The target is the MATH domain and coiled-coil domain-containing protein At3g58410-like, from Macadamia integrifolia.

Target sequence: MTAGAISCNHIWKIEKFSELVKEFHSSEVFTAGDHKWRVNIWPKGNREEKGKSLSLFLELNDLTTLLPGRGVYVEAQLRVVDQVNGKHVERKFTVWFNDSIKTWGWGNFLSLNSLINQSKGYLVKDVCIIEAHLQLIGAIEKLGQKLE

Starting minibinder: MVTKKEKKKLAYRFLEEVNKLQKEAQKKGLEGKDEKFEKEAKKIFERVFAPFGDGAKFDIKEAFSILRQ

Predicted complex (target, then binder):
């Protein structure tokens, strides 16, 4: 049971990063466990981080899990890869994803000053590499499963 | 066992309380950058599981394992 816990590592290689003109962009949808996910990036920040930071969020993209009363409890790590020195930017969170909490992440994931600093290796030949590591702790997936 | 059933009930209560905290953080745009989030989540954990009254470790993974049975 606990030995059967599901983990997933997804890599998103973003080429021509400087040519991303939309406010935010999404990775391909990927599967972890019986659920569908994607990563959303705001290259120049969302909300109050606009113009300050790269924002990075994990999204549960699975209509079935988003029905009321259902959800997935996840330990996640998002990473912007340092392609030169191996000093990645890593941020961890634990979230109950459900019909009212579909995304979670960091508006201030990585400052724009650090992102564009060539010595830090987050952009190499205009490529940014994002990794998402998910460990699915548990889920409520079926109607009628109740504690007595 | 009876303890397993209580763990399930407390796990649901914990998730409900955490969801309220998550909604507040998301509404404010604070999500992961809220330095107080983990601290507040720990307070919820301690309050919900106070009926055990001892500092026994509650493992949320164990609660979900029981839910899947």
């Amino acid at each position: 049971m606990t030995a059967g816990a599901i983990s997933c590592n997804h890599i998103w290689k973003i080429e021509k990063f400087s040519e991303l003109v939309k406010e935010f962009h999404s990775s391909e949808v990927f599967t972890a466990g019986d659920h569908k996910w994607r990563v959303n990036i705001w290259p120049k920040g969302n909300r109050e981080e606009k113009g300050k930071s790269l924002s990075l969020f994990l999204e549960l993209n699975d209509l079935t899990t988003l029905l009321p009363g259902r959800g997935v409890y996840v330990e996640a790590q998002l990473r912007v890869v340092d392609q030169v020195n191996g000093k990645h930017v890593e941020r961890k969170f634990t979230v109950w994803f459900n019909d009212s909490i579909k995304t979670w992440g960091w508006g201030n994931f990585l400052s724009l000053n650090s992102l564009i600093n060539q010595s830090k290796g987050y952009l190499v030949k205009d490529v940014c590499i994002i990794e998402a590591h998910l460990q699915l702790i548990g889920a409520i997936e079926k109607l009628g499963q109740k504690l007595e | 066992m009876v303890t397993k059933k209580e763990k399930k009930k407390l796990a649901y209560r914990f998730l409900e309380e955490v969801n309220k905290l998550q909604k507040e953080a998301q509404k404010k745009g604070l999500e992961g950058k809220d330095e107080k989030f983990e601290k507040e989540a720990k307070k919820i954990f301690e309050r919900v599981f106070a009926p055990f009254g001892d500092g026994a470790k509650f493992d949320i993974k164990e609660a979900f394992s029981i839910l899947r049975q």

All structures and binding effects here are computed, and would need experiments to confirm them.

## Mutant 1

Is Gln22→His/Gln26→Ser bad news for binding? The binder's Gln22 nestles among target Trp96, Ile101 and Trp104, hydrogen-bonding to Trp96's backbone. Its Gln26 bonds to target Arg47 and Thr103.

Prediction: Yes, binding suffers badly. No reliable bound structure emerges, so lost glutamine hydrogen bonds are only a plausible cause. The starting design stays.

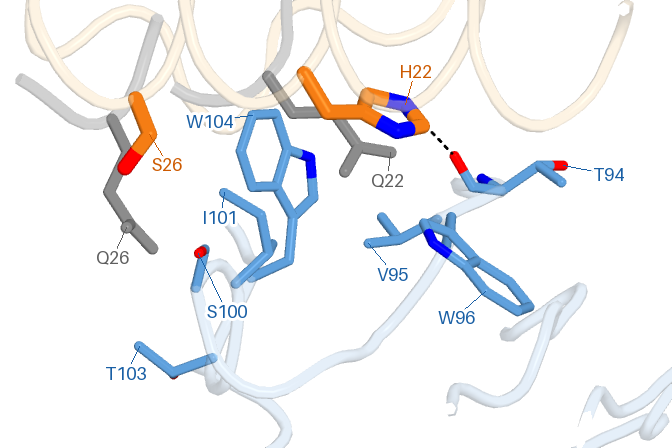
Gln22→His/Gln26→Ser near target Trp96, Thr103 and Trp104, with old side chains gray, new ones orange and target residues blue. Dashes in these pictures mark polar contacts in a single prediction; a bond that most other predictions lack is treated as absent in the text.

## Mutant 2

How does Gln22→Lys/Gly29→Leu affect the favourability of binding? The same binder glutamine goes, along with a loop glycine that grazes target Arg47 and Glu48.

Prediction: It drops steeply, again without a dependable pose. Lysine cannot accept hydrogen bonds as glutamine can, and its charge may be costly to bury.

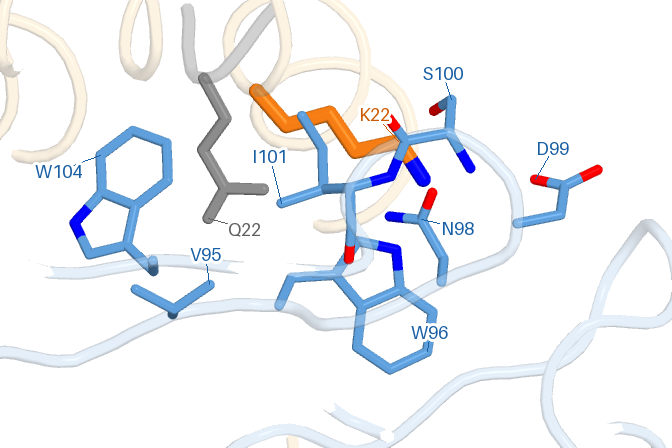
Gln22→Lys, overlaid on the earlier pose, near target Trp96, Ile101 and Trp104.

## Mutant 3

Does Leu15→Phe/Ser65→Ala cost us anything? In the binder's first helix, Leu15 rests against target Tyr73 and Trp96. Ser65, in the third, has no steady partner.

Prediction: Yes, binding weakens. Phe15 keeps target Trp96 and reaches Ile140 and Leu143, but both it and binder Phe14 lose Tyr73. The ring may be too bulky here.

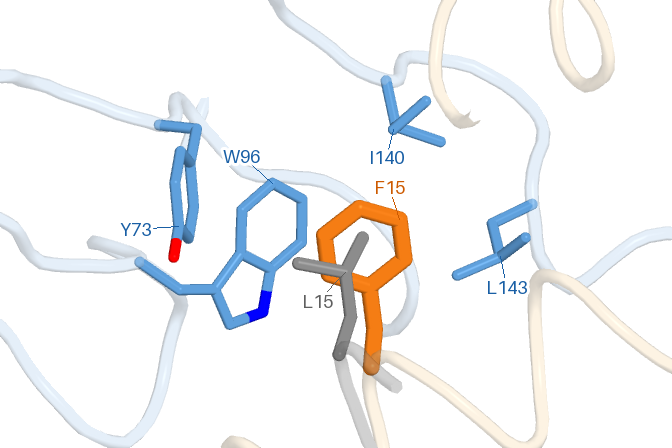
Leu15→Phe among target Tyr73, Trp96, Ile140 and Leu143.

## Mutant 4

What does Phe14→Leu/Ala25→Gly do to affinity? These first-helix residues touch target Tyr73 and Trp104, respectively.

Prediction: It reduces affinity greatly. Both contacts vanish, and binder Leu15 also leaves Tyr73. Smaller side chains probably cover the aromatics poorly, and glycine may loosen the helix.

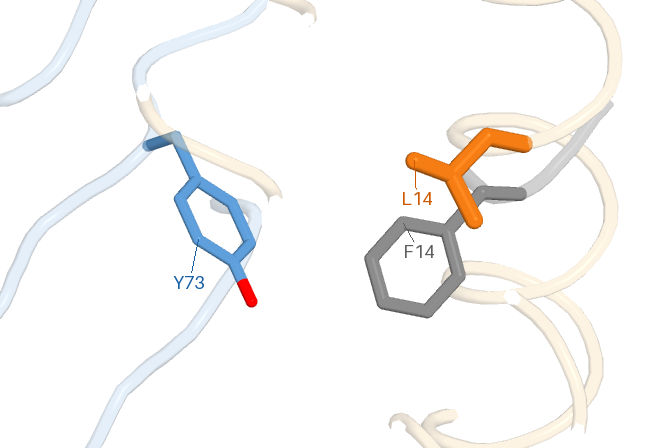
Phe14→Leu beside target Tyr73.

## Mutant 5

Which way does binding move with Leu10→Gln/Glu31→Arg? The binder's Leu10 brushes target Leu147, while its loop residue Glu31 lies against target Phe57 and Trp104.

Prediction: Downward. Gln10 makes no lasting contact, and Arg31 only skims target Gly105, Trp106 and Gly107. Giving up the close aromatic packing may be responsible.

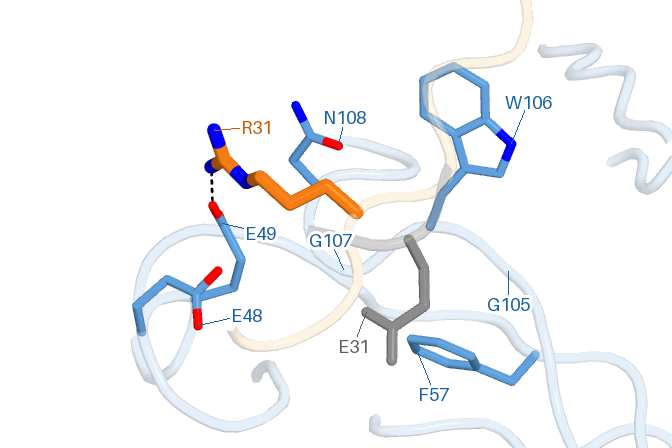
Glu31→Arg near target Phe57, Gly105 and Trp106.

## Mutant 6

Does Gln22→Ser/Ile60→Val spell trouble? Binder Gln22 bonds to target Trp96, and Ile60, in the third helix, meets target Tyr73.

Prediction: Yes, binding suffers severely. Val60 keeps its contact, but Ser22 loses Trp96 while still touching target Ile101 and Trp104. Serine is probably too short to supply glutamine's hydrogen bond.

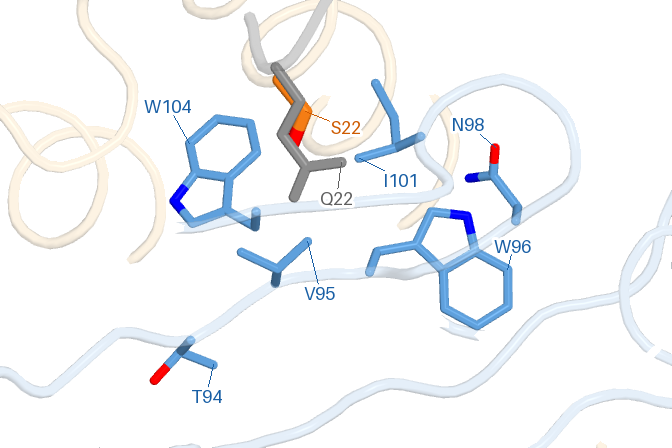
Gln22→Ser near target Trp96, Ile101 and Trp104.

## Mutant 7

How favourable is binding after Glu31→Asp/Arg68→Lys? Binder Glu31 spans target Phe57 and Trp104, while Arg68 makes glancing contacts around target Ala139.

Prediction: Less favourable, although both charges are preserved. Lys68 still grazes Ala139, and Asp31 keeps Trp104 but misses Phe57, hinting that reach matters.

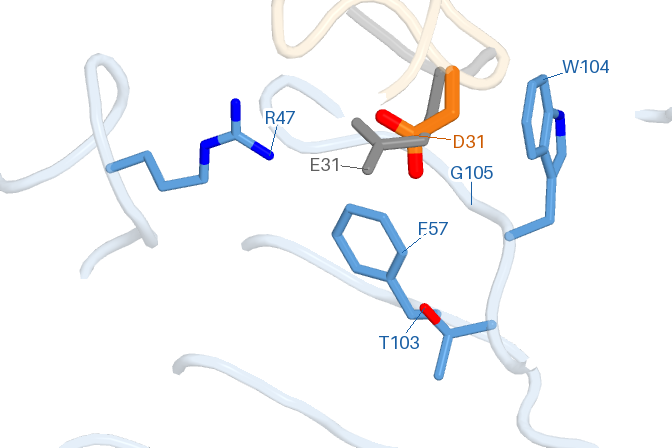
Glu31→Asp near target Phe57 and Trp104.

## Mutant 8

Is there a price for Tyr12→Ile/Gly32→Asp? Binder Tyr12 lies against target Ile140, Lys146 and Leu147 and bonds to Gln145's backbone. The binder's Gly32 shares a backbone hydrogen bond with target Gly105.

Prediction: Yes, a large loss of binding. Ile12 hardly reaches the target. Asp32 meets target Trp106 and Gly107 but sits near Glu48 and Glu49, which probably repel it.

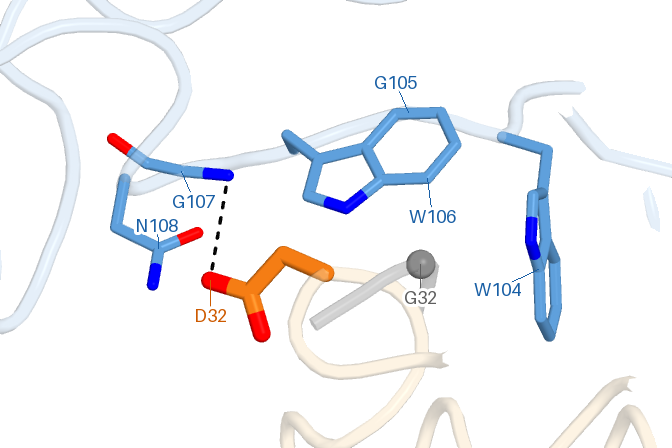
Gly32→Asp beside target Gly105, Trp106 and Gly107.

## Mutant 9

What happens to affinity with Asp34→Ser/Phe37→Leu? In the second helix of the still unchanged starting design, Asp34 has no steady partner and Phe37 touches target Trp104.

Prediction: It rises, making this the best design so far, and both substitutions carry forward. Ser34 hydrogen-bonds to the backbone of target Lys92, and Leu37 keeps Trp104. The binder's loop contacts shift too: Glu31 gains a backbone bond to Trp104 but leaves target Phe57, and Gly32 loses its bond to target Gly105. The new bonds may outweigh the losses, though neither substitution is tested alone.

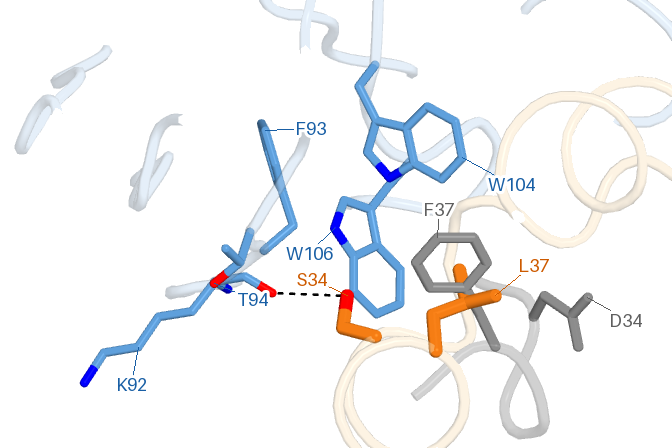
Asp34→Ser/Phe37→Leu near target Lys92 and Trp104.

## Mutant 10

In which direction does Lys23→Ile/Lys61→Arg shift binding? Binder Lys23 leans on target Ser100 and Ile101, and Lys61 just reaches target Ile137.

Prediction: No clear change, so neither is kept. Ile23 retains both neighbours and Arg61 settles against Ile137, while binder Asn19 loses its bond to Ser100. These effects may cancel.

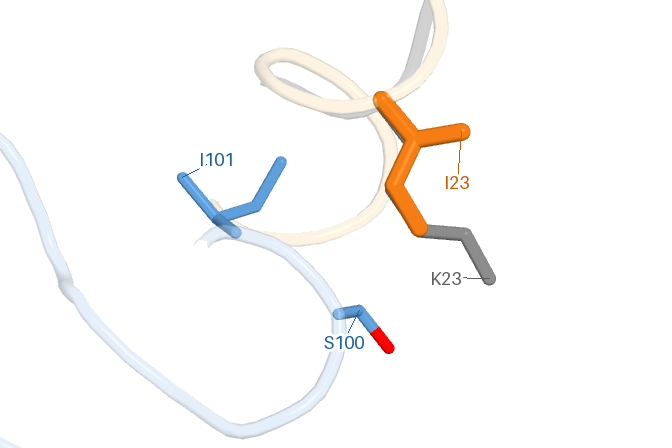
Lys23→Ile beside target Ser100 and Ile101.

## Mutant 11

Is Lys23→Ile/Phe45→Ile bad for binding? Binder Lys23 again starts against target Ser100 and Ile101. Phe45, in the second helix, has no stable target contact.

Prediction: Yes, binding suffers. Ile23 behaves as before, with the same bond lost at binder Asn19, so the contacts don't explain the difference. Phe45 might support the binder's own fold.

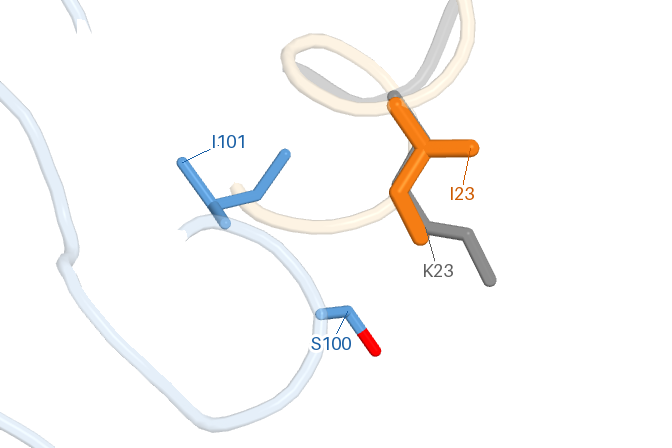
Lys23→Ile with target Ser100 and Ile101.

## Mutant 12

How does the favourability of binding respond to Glu38→Asp/Lys42→Gln? In the binder's second helix, Glu38 grazes target Thr94 and Lys42 lacks a steady partner.

Prediction: It is essentially unaffected, and neither is kept. The contacts stay the same, suggesting that these positions are peripheral.

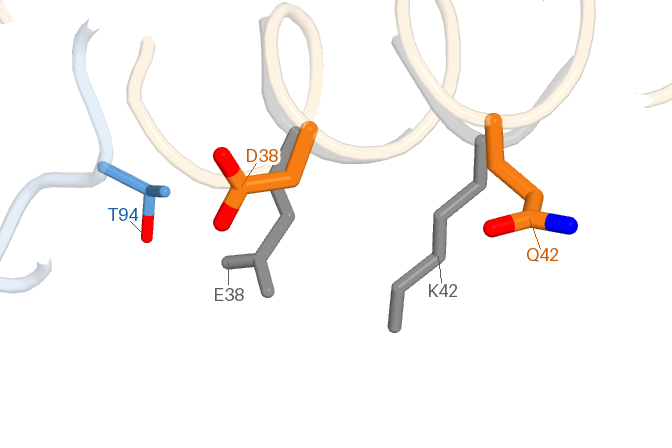
Glu38→Asp/Lys42→Gln with target Thr94.

## Mutant 13

Do we lose anything with Lys61→Arg/Arg68→Asn? Binder Lys61 brushes target Ile137, and Arg68 now has no lasting contact.

Prediction: No, binding holds about level, and neither is kept. Arg61 presses against Ile137, and Asn68 bonds to the backbones of target Ala139 and Glu141. Such bonds may merely replace bonds to water.

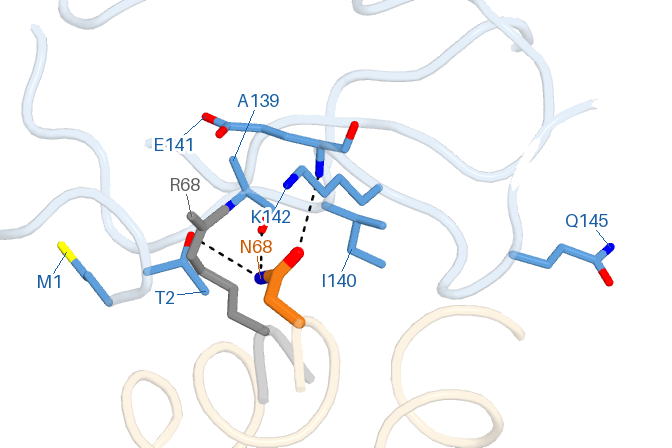
Arg68→Asn near target Ala139 and Glu141.

## Mutant 14

What does Asn19→Thr/Lys23→Ile do to affinity? Binder Asn19 touches target Trp96 and hydrogen-bonds to Asn98 and Ser100. Binder Lys23 rests on target Ser100 and Ile101.

Prediction: It raises affinity, and both join the best design so far. Thr19 hydrogen-bonds to Trp96 and Asn98, while Ile23 only skims its neighbours. Earlier mutants containing Ile23 bring no gain, so threonine's new bond is the likelier cause, though the pair may act together.

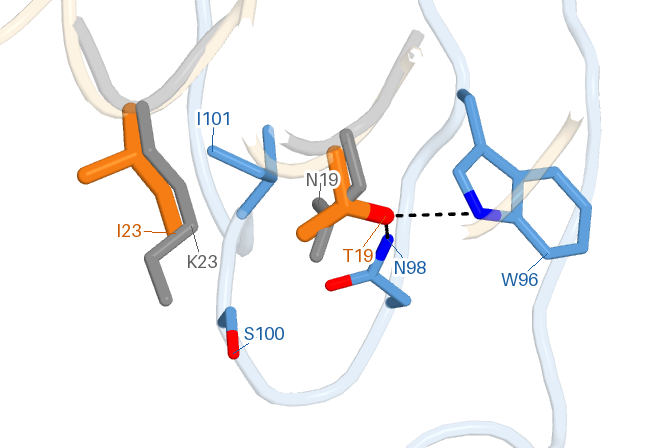
Asn19→Thr/Lys23→Ile near target Trp96, Asn98, Ser100 and Ile101.

## Mutant 15

Which way does Leu15→Val/Gly32→Ala send binding? Binder Leu15 now bridges target Tyr73, Trp96 and Ile140, while Gly32 lightly touches target Trp106.

Prediction: Sharply downward. Val15 keeps only Trp96, probably for lack of reach. Ala32 sits against Trp106, but may restrict a loop that needs glycine's flexibility.

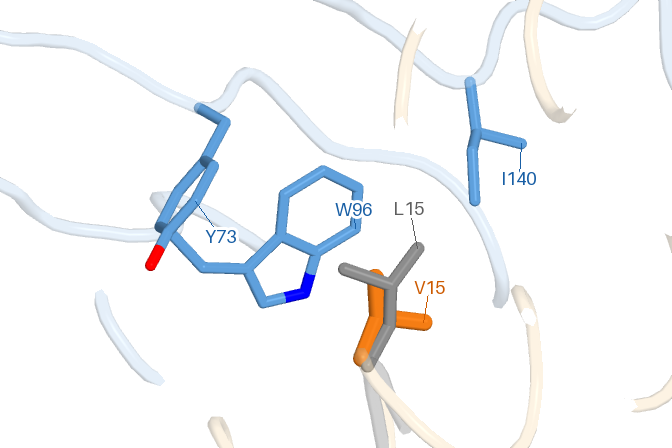
Leu15→Val among target Tyr73, Trp96 and Ile140.

## Mutant 16

Is Ala41→Val/Phe52→Leu bad news for binding? Both lie in the binder's second helix, where Ala41 grazes target Tyr73 and Phe52 has no steady target contact.

Prediction: No, binding rises, and both are kept. Their target contacts are unchanged, though binder Ile23 now rests on target Ser100. The interface offers little explanation; better packing inside the binder is one possibility.

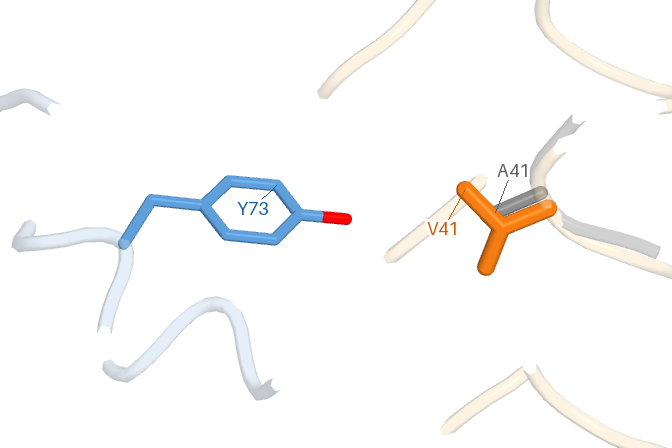
Ala41→Val near target Tyr73.

## What this target wants

The best design overall carries Asn19→Thr/Lys23→Ile/Asp34→Ser/Phe37→Leu/Ala41→Val/Phe52→Leu and is predicted to bind far better than the start.

Final sequence: MVTKKEKKKLAYRFLEEVTKLQIEAQKKGLEGKSEKLEKEVKKIFERVFAPLGDGAKFDIKEAFSILRQ

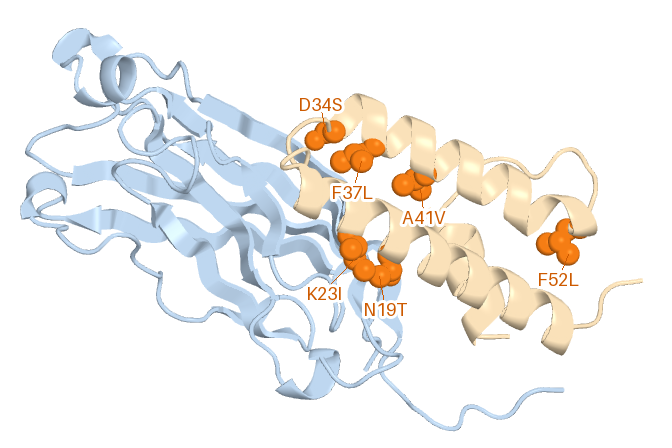
The final complex, with the target pale blue, the binder pale orange and substituted side chains as orange spheres.

The predictions favour hydrophobic cover for the target's Tyr73, Trp96, Ile137 and Ile140, shared among binder Tyr12, Leu15, Val18, Ile60, Phe64 and Leu67. Binder Ala25, Glu31 and Leu37 help surround target Trp104. Fit seems to matter more than bulk, since mutants with either phenylalanine or valine at binder position 15 fare worse.

They also favour neutral polar side chains of suitable length. Binder Gln22, Gln26 and Ser34 reach the target's backbone at Trp96, Thr103 and Lys92, respectively, and Thr19 bonds to target Trp96 and Asn98.

In the binder, the predictions argue against replacing Gln22, Glu31 or Gly32, trimming side chains that cover the aromatics, or placing an acid near target Glu48 and Glu49. Every mutant pairs two substitutions, so these lessons about single positions remain inferences.